Editing an antibody Fv against the copper chaperone Cox17

The target was the cytochrome c oxidase copper chaperone Cox17 from Clavicipitaceae.

Target sequence: MDATSFAIPSSSVQADSSTASLHTATKPKPCCVCKDEKSKRDECMLFSKAPNPAADCKSFVEQYKTCMAGFGYKV

Starting heavy and light chains, each numbered sequentially: VH: QVQLVQSGAEVKKPGASVKVSCKAFGYTFTGYTIHWVRQAPGQGLEWVGWIFPISGMTRYAQKFQGRVTMTRDTSISTAYMELSRLRSDDTAVYYCARSGRGGIIGIDSWGQGTMVTVSS VL: DIQMTQSPSSVSASVGDRVTIACQASQYILRYLNWYQQRPGKAPQLLIYKASNLESGVPSRFSGSGSGTDFTLTINSLQPEDFATYYCQQSASIIYTFGGGTKLEIK

All structures and outcomes here were computed from predictions of the binding interface rather than measured.

The first design, light Tyr28Val, was a poorer predicted binder than the start, which remained the incumbent. This CDR-L1 tyrosine had rested against target Cys44 and Asp56. The variant could not be placed confidently, perhaps because valine is too short to cover that patch.

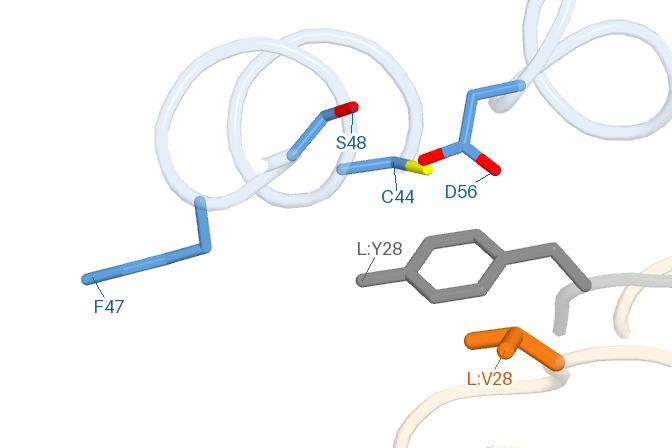
Light Tyr28Val, with the old side chain in gray, the new one in orange, and target Cys44, Phe47, Ser48 and Asp56 in blue. Here and below, any dashes link polar atoms that lie close in one sampled model; the text counts only contacts that most of the models share.

Light Ile94Gly, in CDR-L3, was disfavored by the calculation. Isoleucine had lain across target Glu62, Gln63 and Thr66, and no reliable binding mode emerged with glycine. Even polar helix residues offer carbon atoms to pack against, and removing the side chain probably gave up that packing while loosening the loop.

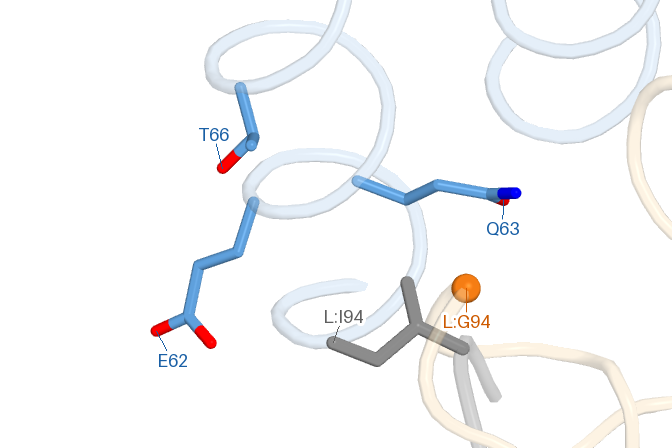
Light Ile94Gly beside target Glu62, Gln63 and Thr66.

For heavy Gly102Asn/light Ala92His, the predicted effect was strongly negative. The backbone of heavy Gly102, in CDR-H3, had hydrogen-bonded to target Lys40. Light Ala92 had made a backbone hydrogen bond to target Ser59 and touched Phe60. The new complex was uncertain. Such close approaches may leave little room for larger side chains, though either edit could have been responsible.

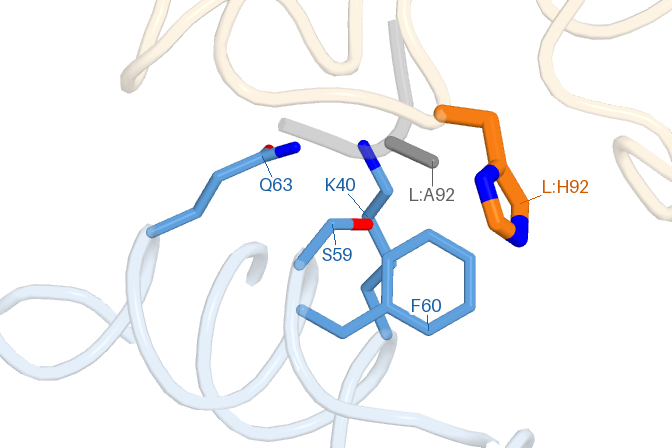
Light Ala92His among target Lys40, Ser59, Phe60 and Gln63.

Light Tyr28Asn gave a poorer predicted binder, with no dependable placement to show what replaced the packing on target Cys44 and Asp56. With both polar asparagine and hydrophobic valine disfavored, the missing feature seemed to be the reach and broad face of the ring.

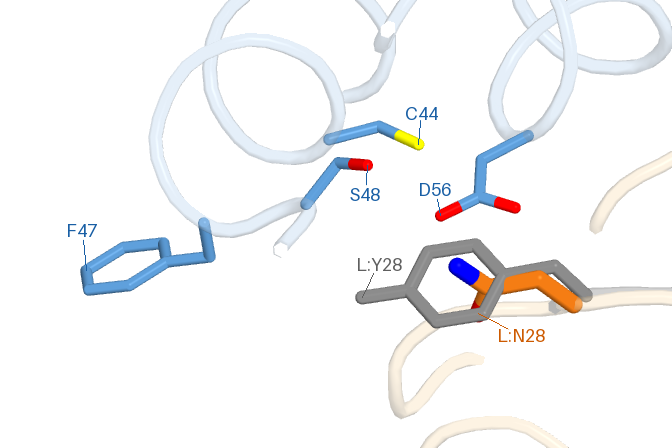
Light Tyr28Asn laid onto the earlier design's pose, near target Cys44, Phe47, Ser48 and Asp56.

Light Tyr32Trp/Ile94Val was favored by the calculation and became the incumbent. Tryptophan kept tyrosine's packing against target Lys40 and Phe60 but lost its hydrogen bond to Glu43, while valine still covered target Glu62, Gln63 and Thr66. The binder shifted: heavy Trp50 and Met57 reached target Thr66, the heavy Gly102 backbone bonded to target Glu37, and light Leu30 left target Cys44 and Phe60. Greater heavy-chain involvement may explain the gain, which could not be assigned to either edit alone.

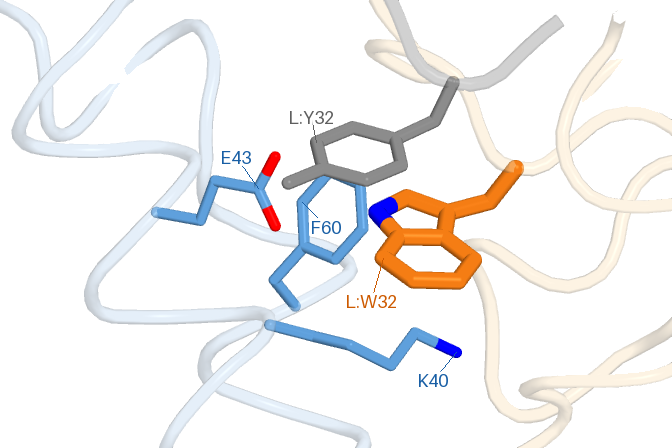
Light Tyr32Trp with target Lys40, Glu43 and Phe60.

Heavy Gly102Arg/light Leu30Phe was a far poorer predicted binder. The glycine backbone had bonded to target Glu37 and Lys40, and the leucine had touched target Glu43. No convincing arrangement was found for the variant. Either larger side chain might have crowded the interface, and arginine would also have brought positive charge near target Lys40.

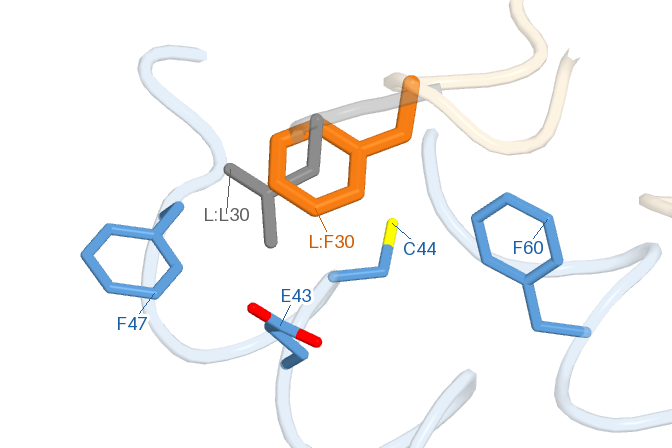
Light Leu30Phe near target Glu43, Cys44, Phe47 and Phe60.

With heavy Met57Gln/Gly102Ser, the predicted effect was positive, and both edits were carried forward. In CDR-H2, methionine had packed against target Thr66, Ala69 and Gly70; glutamine kept the Thr66 contact and hydrogen-bonded to that residue's backbone. Serine preserved the backbone bond to target Lys40, lost the one to Glu37, and gained packing and a hydrogen bond with Asp36. As the binder moved, heavy Arg59 also bonded to target Thr66. Both new side chains can donate hydrogen bonds, which plausibly suited this polar surface.

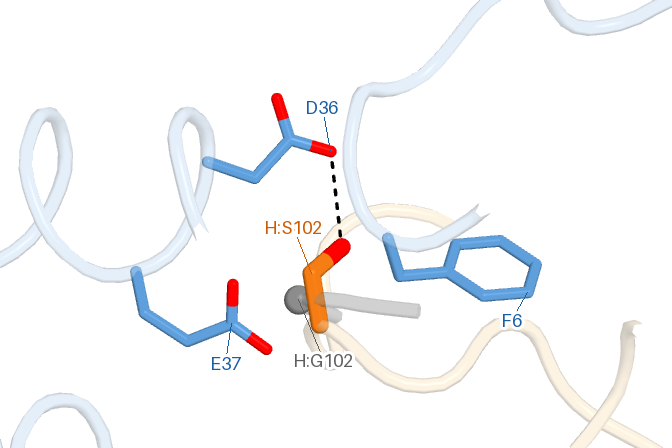
Heavy Gly102Ser beside target Phe6, Asp36 and Glu37.

The calculation strongly disfavored light Ser93Gly/Val94Leu. The serine backbone had bonded to target Gln63, and valine had sat against target Gln63 and Thr66. The variant's contacts could not be trusted, but glycine may have made CDR-L3 too flexible, or leucine may have fitted less well than the beta-branched valine and isoleucine.

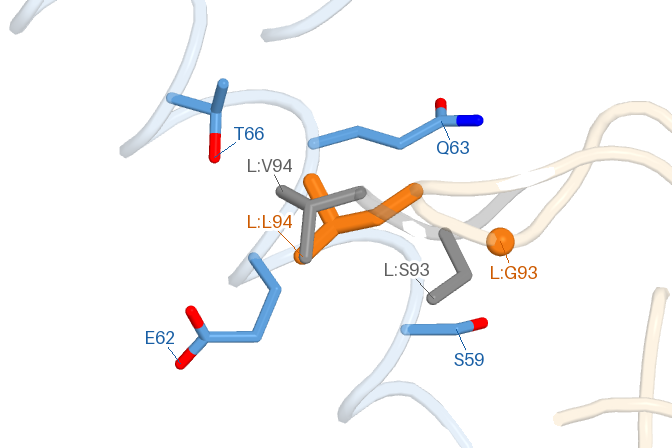
Light Ser93Gly/Val94Leu with target Ser59, Glu62, Gln63 and Thr66.

Light Arg31Gly/Trp32Tyr had an essentially neutral predicted effect, so the incumbent stayed. Glycine removed the salt bridge to target Glu43, while tyrosine restored a hydrogen bond to that glutamate and kept the packing on target Lys40 and Phe60. A shift also returned light Leu30 to target Cys44 and Phe60. These gains and losses may have cancelled out.

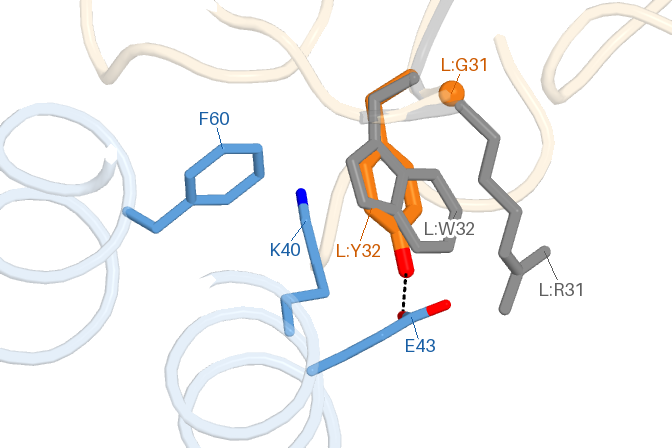
Light Arg31Gly/Trp32Tyr near target Lys40, Glu43 and Phe60.

Light Ala92Phe/Ser93Asn produced a much poorer predicted binder. The original pair had formed backbone bonds to target Ser59 and Gln63, with alanine tucked against target Phe60, and the variant had no clear binding position. Like histidine earlier, phenylalanine may have been too bulky at light position 92, although neither was tested alone.

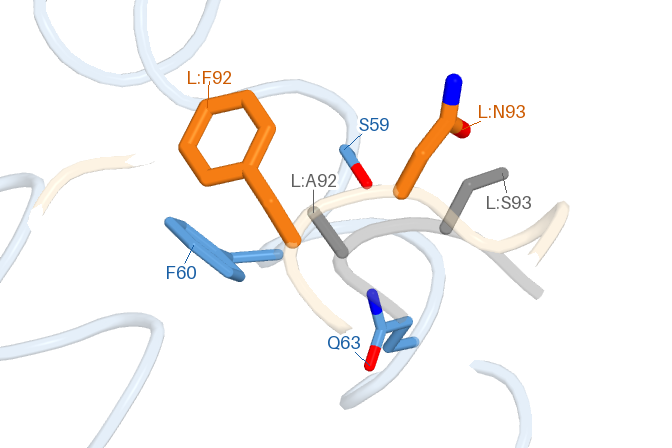
Light Ala92Phe/Ser93Asn beside target Ser59, Phe60 and Gln63.

The predicted effect of light Trp32Thr was large and negative. Tryptophan had packed against target Lys40 and Phe60, whereas threonine left the complex poorly defined. Since tyrosine had made that same packing, the site appeared to prefer an aromatic ring broad enough to meet both residues.

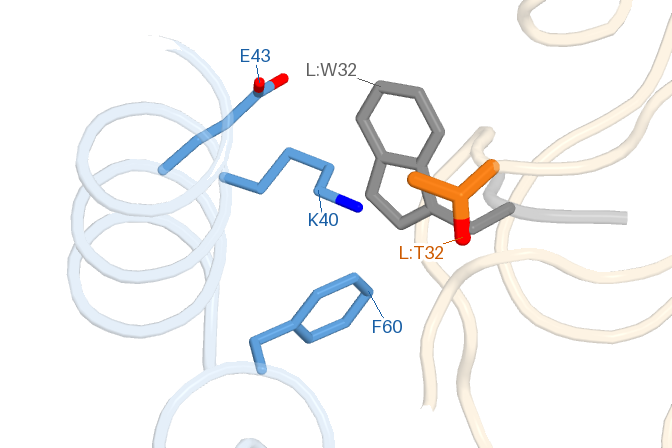
Light Trp32Thr with target Lys40, Glu43 and Phe60.

Light Ser91Ile was strongly disfavored. The serine backbone had hydrogen-bonded to target Lys40 and Gln63, and with isoleucine the binder could not be positioned reliably. Backbone bonds still depend on the attached side chain, and a bulky, branched one probably disturbed the loop's shape or its close approach.

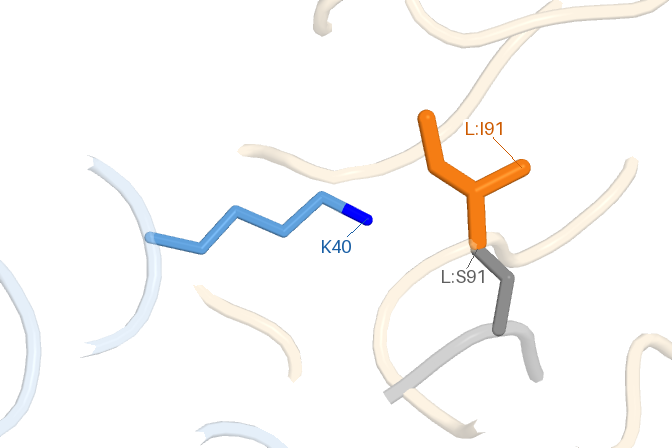
Light Ser91Ile next to target Lys40.

Heavy Arg101Gly/light Tyr28Phe was a poorer predicted binder. Although the binder shifted, phenylalanine retained tyrosine's contacts with target Cys44, Ser48 and Asp56. Arginine had formed a salt bridge with target Glu37 and leaned on Cys67, whereas glycine only grazed Glu37. Losing arginine was the likelier cause, but a cost from removing the tyrosine hydroxyl could not be excluded.

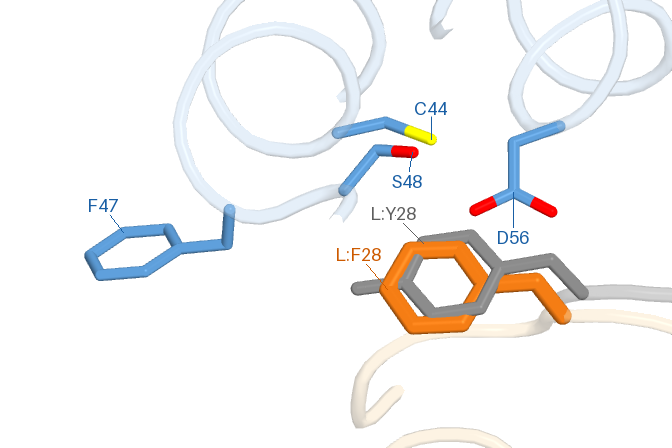
Light Tyr28Phe beside target Cys44, Phe47, Ser48 and Asp56.

Heavy Arg59Thr/Arg101Met had a strongly negative predicted effect. Heavy Arg59 had hydrogen-bonded to target Thr66, and heavy Arg101 had engaged target Glu37 and Cys67. The new geometry was unresolved. Threonine has much less reach than arginine and methionine cannot form a salt bridge, so either edit or both could have mattered.

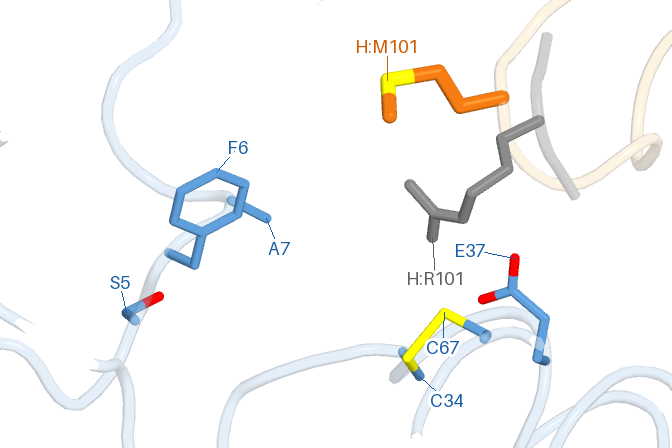
Heavy Arg101Met among target residues including Phe6, Cys34, Glu37 and Cys67.

Light Tyr28Ala/Ser93Arg was heavily disfavored by the calculation. It removed the ring covering target Cys44, Ser48 and Asp56, and put a long, charged side chain where the backbone had bonded to target Gln63. No credible placement resulted. This agreed with the earlier small replacements at light position 28, leaving arginine's share unknown.

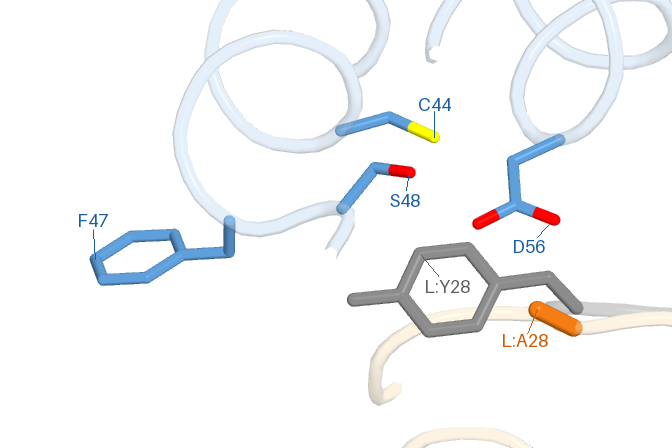
Light Tyr28Ala laid onto the earlier design's pose, near target Cys44, Phe47, Ser48 and Asp56.

Heavy Gly100Val gave a better predicted binder and became the incumbent. Neither residue made steady contact with the target, so direct contacts did not explain the result. The binder shifted and heavy Ser102 gained packing against target Glu37, possibly because valine restricted CDR-H3 to a more suitable shape.

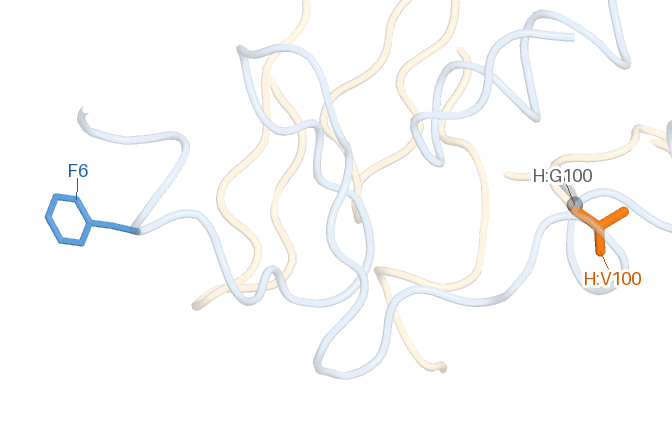
Heavy Gly100Val with target Phe6.

The best design overall combined heavy Met57Gln/Gly100Val/Gly102Ser with light Tyr32Trp/Ile94Val. It was a far better predicted binder than the start, and its interface was modelled with moderate confidence.

Final sequences: VH: QVQLVQSGAEVKKPGASVKVSCKAFGYTFTGYTIHWVRQAPGQGLEWVGWIFPISGQTRYAQKFQGRVTMTRDTSISTAYMELSRLRSDDTAVYYCARSVRSGIIGIDSWGQGTMVTVSS VL: DIQMTQSPSSVSASVGDRVTIACQASQYILRWLNWYQQRPGKAPQLLIYKASNLESGVPSRFSGSGSGTDFTLTINSLQPEDFATYYCQQSASVIYTFGGGTKLEIK

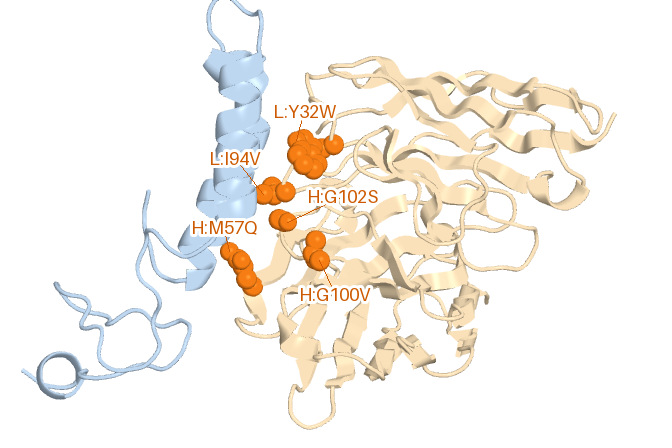
The whole final complex, with the target in pale blue, the binder in pale orange and side chains that differ from the start as orange spheres.

Against this target, the predictions favored aromatic rings in CDR-L1: light Tyr28 over target Cys44, Ser48 and Asp56, and tryptophan or tyrosine at light 32 against target Lys40 and Phe60. In CDR-L3 they favored small residues, light Ser91, Ala92 and Ser93, whose backbones bonded to target Lys40, Ser59 and Gln63, followed by valine or isoleucine at light 94.

On the heavy chain, the favored designs offered polar partners: Gln57 and Arg59 for target Thr66, Arg101 for target Glu37, and Ser102 for target Asp36, though the evidence for each came from paired edits. Heavy Trp50 and Ile104 supplied packing but were never varied, and heavy Val100 seemed to help indirectly. The predictions argued against shrinking the light-chain rings, stripping the side chain from light 94 or adding bulk at light 91. More tentatively, they disfavored large residues at light 92 or heavy 102, and giving up the heavy-chain arginines at the interface.